# Minibinder design against a Gemmatimonas four helix bundle protein

The target was a four helix bundle protein from Gemmatimonas.

Target sequence: MAEIVWRETMSCAPGLSMHTVRQIRTSSESVGANIAEGNRRTPKEFRRYLNIALGSANETDSHLVTLMNRGLIDLRIALQVRDDLATLKRMIIALQKTLL

Starting minibinder: DDDDDDERLDEIVFAWRRAVRRFLSSLNPAMFKALLDEFDDDDDDEEDIVRFFFKYGDGGDDDDPFVRIILRRLR

Predicted complex (target, then binder):
């Protein structure tokens, strides 16, 4: 099923696939969800959840790069989101340091 | 179709904004101050964080504890 959706996004009619949108949506929401859940835990556990959030942020960035390279997303919007994503990652890393 | 792509792009932007606002909502003023203190010696990072906060935050006034923390650091 995922291959069929992926194959259709590689067809002659370029556009954002539902699979790709779902991937970015999921990775983006995972960032916030893991930070919120980790904040309820001990500091050691919170650092672990923040690592998961960083992984999800990196996944989101990877998807944005793919869409930019394929010309499937407005370049100005994508670069803005990527810049803000980089700032968020730095904030997460800084937050981890406060929990040592 | 182009109309579908516009709606899907909006979904991506919306999901991103929601994730950022959830992150900012998870911070209390003490955590925010401690976070900014980690950047005291870094050249451009604090300014980027302040800009990020005002872009996605609620845009509070001088009574907002987060705004007070920022204003004290700009002096």
């Amino acid at each position: 099923m995922a291959e069929i959706v992926w194959r259709e996004t590689m067809s002659c009619a370029p556009g954002l696939s539902m699979h790709t949108v779902r991937q970015i949506r999921t990775s983006s929401e995972s960032v916030g969800a893991n930070i919120a859940e980790g904040n309820r835990r001990t500091p050691k556990e919170f650092r672990r959840y923040l690592n998961i959030a960083l992984g999800s942020a990196n996944e989101t960035d990877s998807h944005l790069v793919t869409l930019m390279n394929r010309g499937l997303i407005d370049l100005r919007i994508a670069l803005q989101v990527r810049d803000d994503l980089a700032t968020l990652k730095r904030m997460i890393i800084a937050l981890q340091k406060t929990l040592l | 179709d182009d109309d579908d792509d516009d709606e899907r792009l909006d979904e991506i932007v919306f999901a991103w904004r929601r994730a950022v606002r959830r992150f900012l909502s998870s911070l209390n003023p003490a955590m925010f101050k401690a976070l900014l203190d980690e950047f005291d010696d870094d050249d451009d990072d604090e300014e980027d964080i302040v800009r990020f906060f005002f872009k996605y935050g609620d845009g509070g006034d001088d009574d907002d504890p987060f705004v007070r923390i920022i204003l004290r650091r700009l002096r």

All structures and binding effects described here came from computation rather than measurement.

1. With F23M and E38D in place, the binder was predicted to fall far short of the starting design. In the binder's first helix, F23 had packed against the target's I35, L88 and M91, while E38 in the second helix had lain along the target's A94, K97 and T98. The candidate had no reliable pose. Losing the ring or shortening the acid may have loosened the fit, but the two could not be separated.

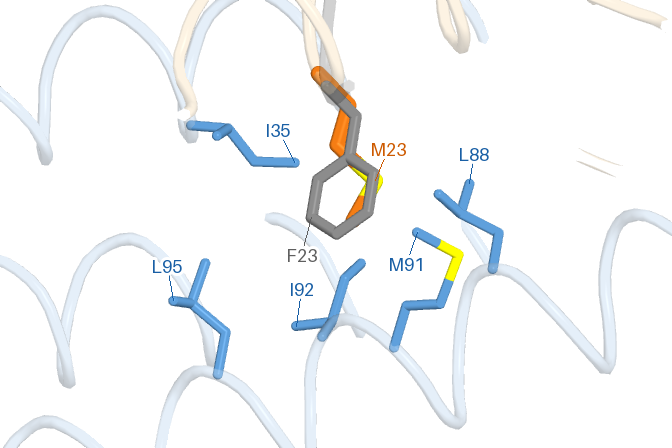
F23M beside target I35, L88, M91, I92 and L95, with the old side chain gray, the new one orange and the target's residues blue. Here and below, any dashes link polar atoms that lie close in one sampled model; the text counts only contacts that most of the models share.

2. E38Y, D48Y, F52Q and K55Y, applied together, yielded a far looser predicted binder than the starting design. In the binder's third helix, D48 and K55 had formed salt bridges with the target's R90 and D84, and F52 had covered its D84, T87, L88 and M91. No dependable pose emerged. Neutral tyrosines could not keep those charge pairs, and glutamine was probably a poor cover for leucine and methionine.

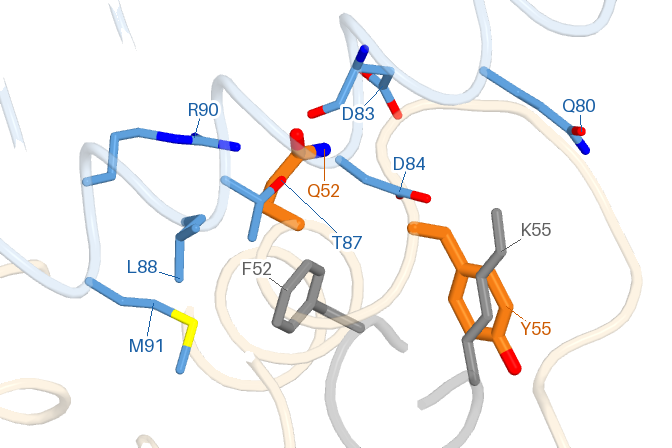
F52Q and K55Y laid onto the earlier pose, near target D84, T87, L88 and M91.

3. When W16F, R22H, F23M and Y56S were applied, predicted binding went down sharply. The binder's W16 had rested on the target's V81, D84, L85 and L88, its R22 on G32 and A33, and its Y56 had hydrogen-bonded to D84. The candidate could not be placed with confidence, so no single cause stood out, although F23M had now appeared in both this loss and the first.

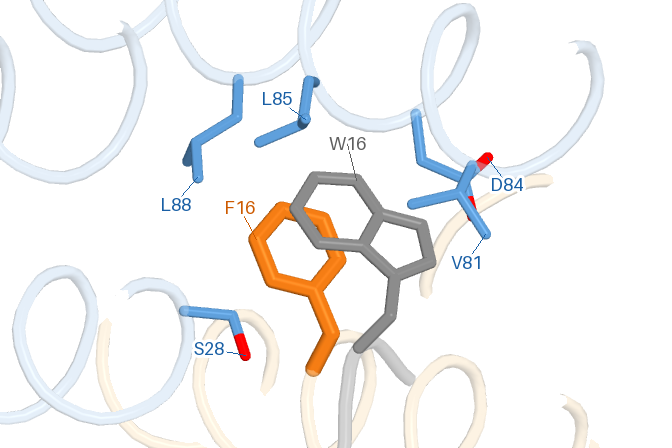
W16F with target S28, V81, D84, L85 and L88.

4. For E11I, the predicted consequence was that binding improved over the starting design. This first-helix position packed on the target's V21 both before and after. Since the partner was unchanged, the likely gain was chemical: a branched hydrocarbon suits a valine neighbour better than a charged carboxylate that prefers water. E11I was carried forward, and this candidate became the current lead.

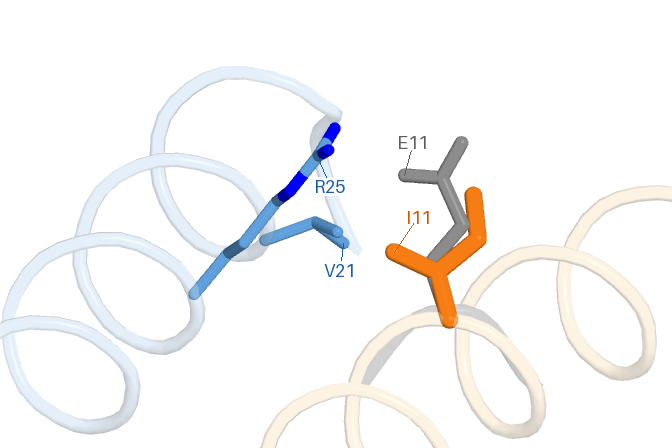
E11I next to target V21 and R25.

5. With D5R, D48S, F52N and Y56F in place, the binder was predicted to underperform the current lead by a wide margin, and its pose was uncertain. D5, in the binder's opening loop, had only grazed the target's L16. The other replacements removed the acid paired with the target's R90, the ring over its L88 and M91, and the tyrosine hydroxyl available to its D84. These combined third-helix losses offered a plausible explanation.

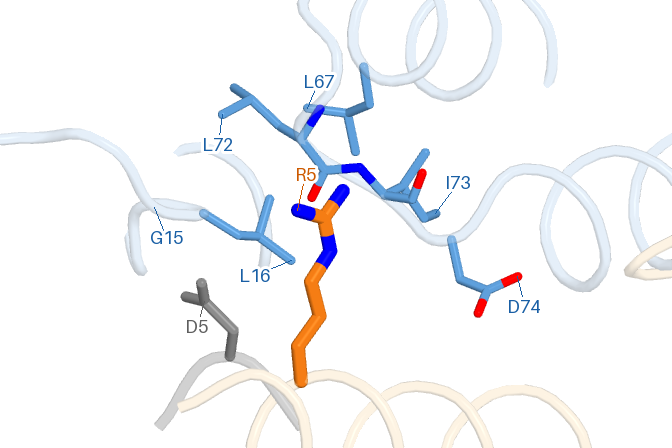
D5R laid onto the earlier pose, near target G15, L16, L67 and I73.

6. F52V, applied alone, yielded a looser predicted binder than the current lead. The phenylalanine had spanned the target's D84, T87, L88 and M91, whereas valine reached only T87. Elsewhere, the binder's I11 picked up the target's R25, but its R22 lost A33 and its E38 lost T98. In this background, the shorter side chain apparently left useful hydrophobic surface uncovered.

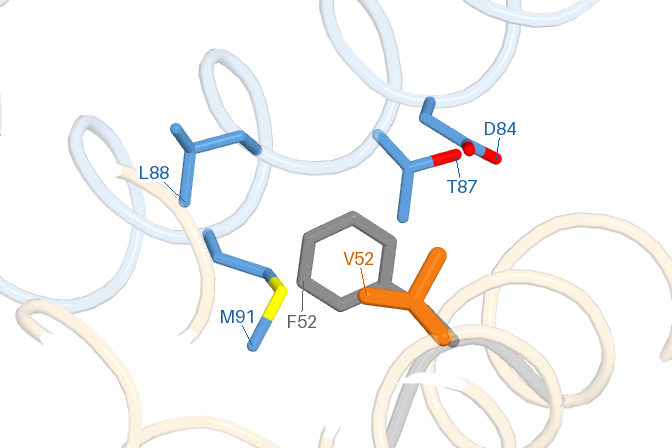
F52V facing target D84, T87, L88 and M91.

7. When S26D and M31E were applied, binding was predicted to drop far below that of the current lead. The binder's S26 had packed on the target's N39 and made a backbone hydrogen bond to it, while M31 in the second helix had brushed the target's N39, F46 and L95. No trustworthy pose was found. Adding negative charge near this partly hydrophobic patch may have been costly.

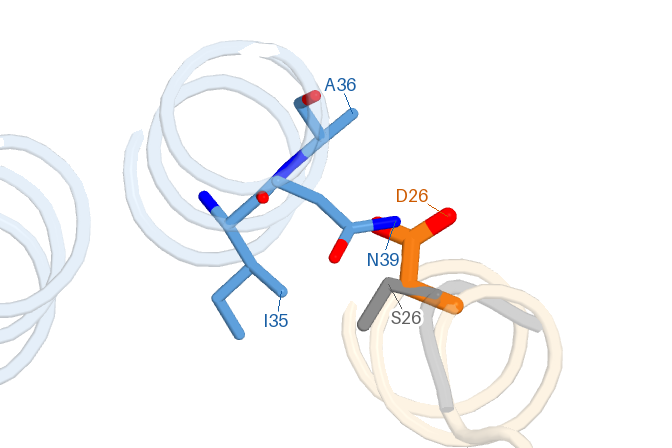
S26D near target I35, A36 and N39.

8. For L9F, F23Q, L24T and L35M, the prediction was much worse binding than the current lead, with no settled pose. The binder's L9 had packed on the target's I73 and I77, its L35 on M91 and A94, and its L24 had just reached M91. Binder F23 had sat among the target's I35, L88, M91 and I92. A polar glutamine in that oily pocket was a natural suspect, though it was not tested alone.

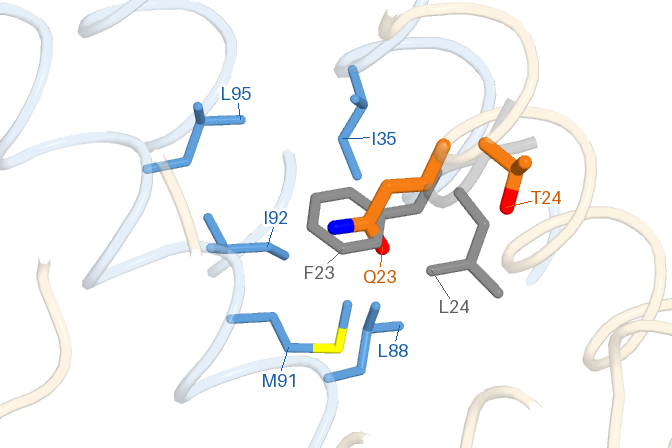
F23Q and L24T with target I35, L88, M91, I92 and L95.

9. With R8I and F39Y in place, the binder was predicted to trail the current lead badly. In the first helix, R8 had hydrogen-bonded to the backbone of the target's L16 and packed on L16, M18 and V21; isoleucine kept only V21. In a binder loop, Y39 retained the phenylalanine's contacts with the target's R90 and A94, adding M91 and a hydrogen bond to R90. However, the binder's D45 lost its salt bridge to R90, its R18 lost one to E29, and its I12 traded V21 for L64. The polar contacts lost may have outweighed the gains.

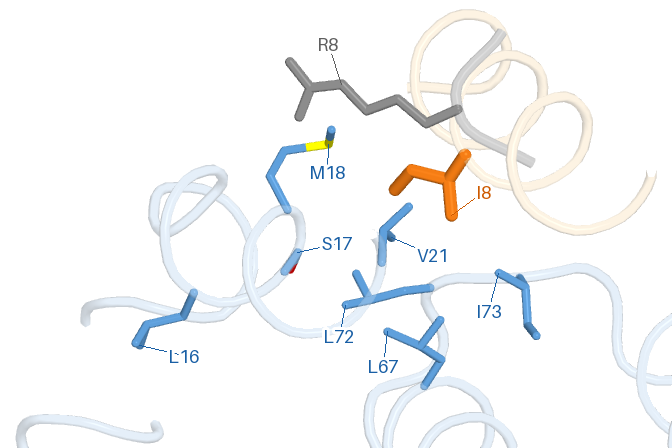
R8I beside target L16, M18 and V21.

10. W16I and E38Q, applied together, yielded a tighter predicted binder than the current lead. The tryptophan had contacted the target's V81, D84, L85 and L88, whereas isoleucine packed on T60, L64 and V81. Binder V13 and V20 gained the target's V81 and L88, and binder R17 formed a salt bridge with D84, although R22 lost the target's A33. The smaller side chain may have let the first helix settle closer. Q38 kept the glutamate's contacts with the target's A94, K97 and T98, so charge there seemed dispensable. Neither replacement was isolated, and both joined the current lead.

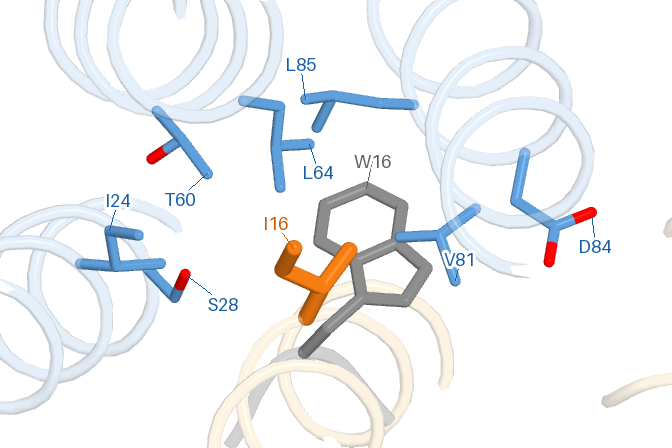
W16I among target T60, L64, V81, D84 and L85.

11. When I11Q, V13T, L24K and D48I were applied, predicted binding went down relative to the current lead. The binder's Q11 kept the target's V21 and added a hydrogen bond to R25, but T13 only skimmed I77 and V81, and K24 lost the leucine's contact with M91. Binder I48 packed on the target's T87 in place of the salt bridge to R90, and the bridge from binder R17 to target D84 also disappeared. The new hydrogen bond probably could not repay the lost packing and charge pairs.

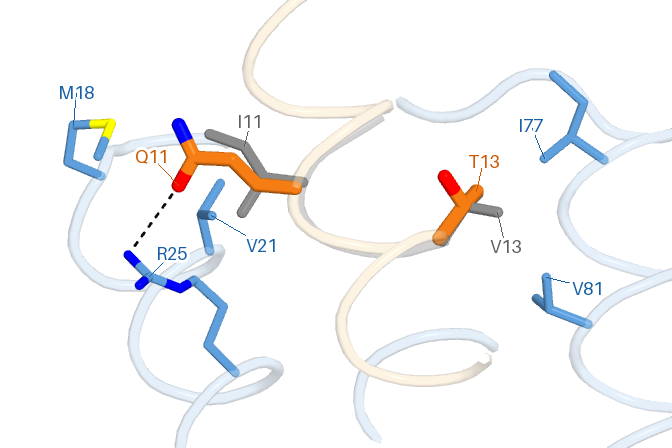
I11Q and V13T with target V21, R25, I77 and V81.

12. For I11V, V13I, A15L and F52I, binding was predicted to worsen against the current lead. The binder's V11 lost the target's V21 and only grazed R25, I13 moved from V81 to I77, and L15 stayed on R25 as alanine had. Binder I52 kept the target's D84 and T87 but gave up L88 and M91. Binder L9 also lost the target's I77, and binder R17 its bridge to D84. Every replacement was hydrophobic, which suggested that size and shape mattered too.

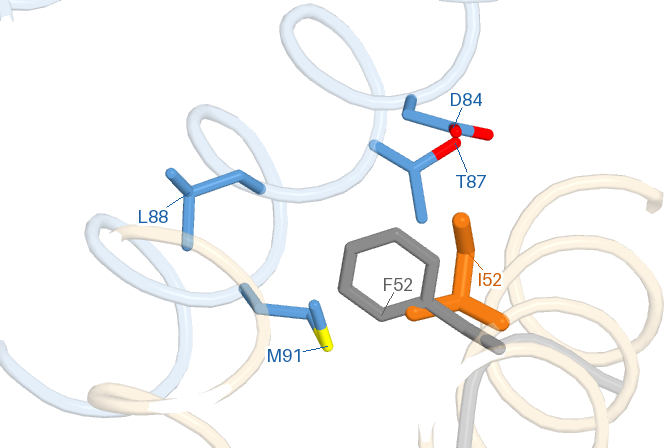
F52I opposite target D84, T87, L88 and M91.

13. With R8P, A15G, R22A and F52V in place, the binder was predicted to outperform the current lead, and its pose shifted. The binder's P8 gave up the arginine's hydrogen bond and packed on the target's L16 and L67. Binder G15 left the target's R25 and just touched S28, while A22 added I35 and A36 to the arginine's contact with G32. Binder V52 held only the target's D84 and T87. The binder's I11 and I12 left V21, with I11 gaining I24, and its L9 gained V81 and its D4 a salt bridge to R25.

Smaller side chains may have allowed the first helix to reseat. F52V had hurt alone, so it was either tolerated in the new pose or outweighed by its companions. All four replacements were carried into the current lead.

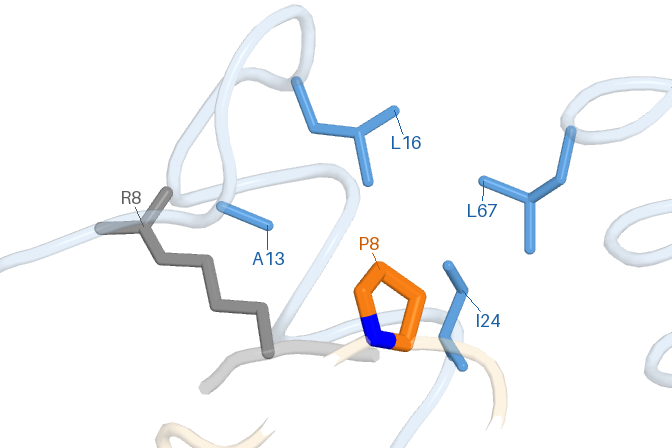
R8P with target A13, L16, I24 and L67, the old binder laid onto the new pose.

14. L9N, M31L, V52S and K55L, applied together, yielded a far looser predicted binder than the current lead, with no credible pose. The binder's L9 had packed on the target's I73, I77 and V81, its V52 on D84 and T87, and its K55 had paired with D84; M31 had scarcely met the target's L95. Making two packing residues polar while removing a salt bridge was the likely cost.

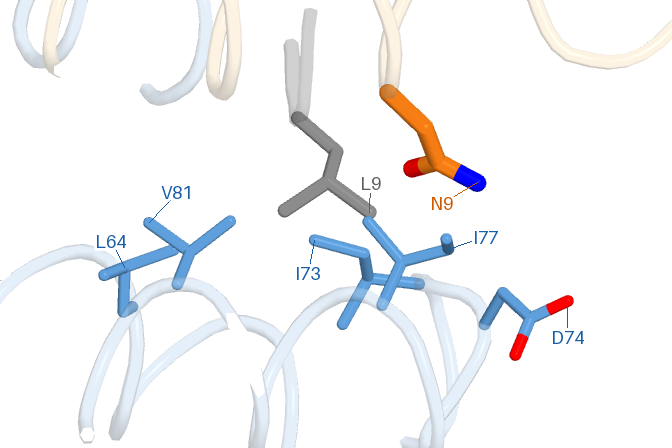
L9N near target L64, I73, I77 and V81.

15. When S26A and A34K were applied, predicted binding stayed about level with the current lead. Binder A26 packed on the target's N39 and F46 as serine had, suggesting that the hydroxyl was unnecessary. Position 34 in the second helix had no steady target contact as either residue. Neither replacement was kept.

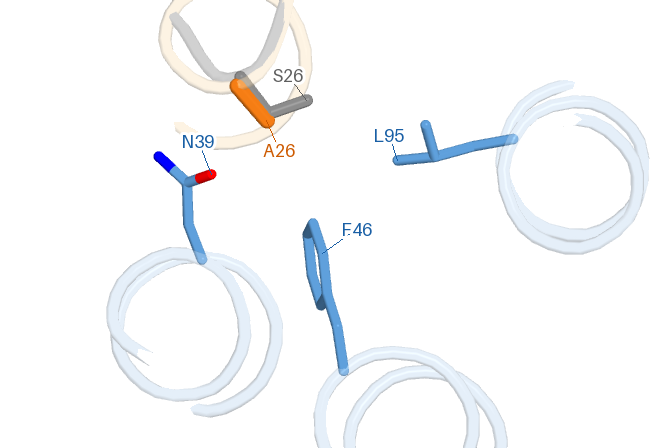
S26A beside target N39, F46 and L95.

16. For R18A and D44N, the prediction was that binding held roughly steady against the current lead. The binder's R18 had only brushed the target's E29 and G32, and alanine still brushed G32. Binder loop position 44 stayed clear of the target. The salt bridge from binder D4 to target R25 was lost at little apparent cost. These seemingly peripheral replacements were not carried forward.

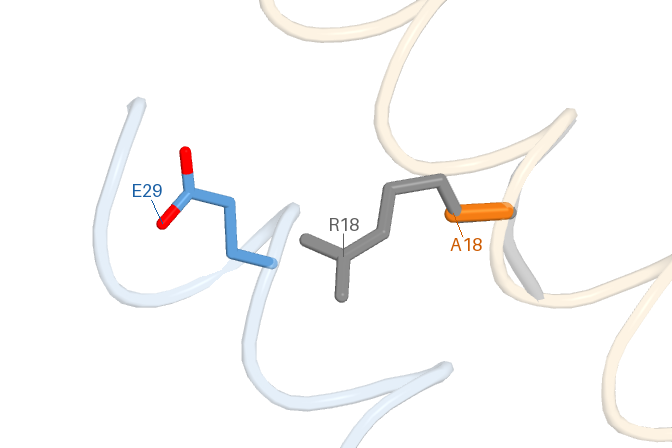
R18A near target E29.

Candidate 13 was the best design overall, carrying R8P, E11I, A15G, W16I, R22A, E38Q and F52V. It was predicted to bind far better than the starting design, with a confidently modelled interface.

Final sequence: DDDDDDEPLDIIVFGIRRAVRAFLSSLNPAMFKALLDQFDDDDDDEEDIVRVFFKYGDGGDDDDPFVRIILRRLR

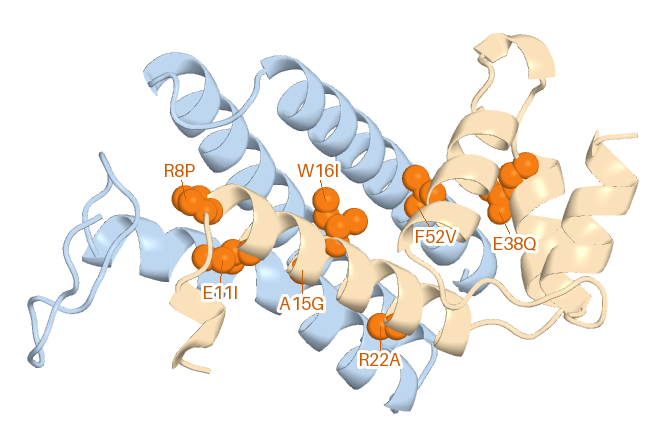
The final complex, with the target pale blue, the binder pale orange and the side chains that differ from the start as orange spheres.

The predictions favored a hydrophobic face along the binder's first helix. Binder L9 and V13 met the target's patch around I73, I77 and V81; I11 and I12 covered its I24; I16 and V20 met its L85 and L88; and F23 sat among its I35, M91, I92 and L95. Isoleucine at 11 was the only gain shown by a lone replacement. Compact residues at binder positions 8, 15, 16 and 22 were favored in combination, and either serine or alanine suited 26. Glutamine served at 38, against the target's A94. Position 52 did best with a hydrophobic residue, phenylalanine beating valine in the earlier pose and valine sufficing in the later one.

Around this core, the models favored complementary polar groups: binder D45 and D48 for the target's R90, and binder R51, K55 and Y56 for its D84. They disfavored candidates that replaced binder F23, D48, K55 or Y56, made positions 9 or 52 polar, or put acids at 26 and 31, although each of these changes was tested only alongside others.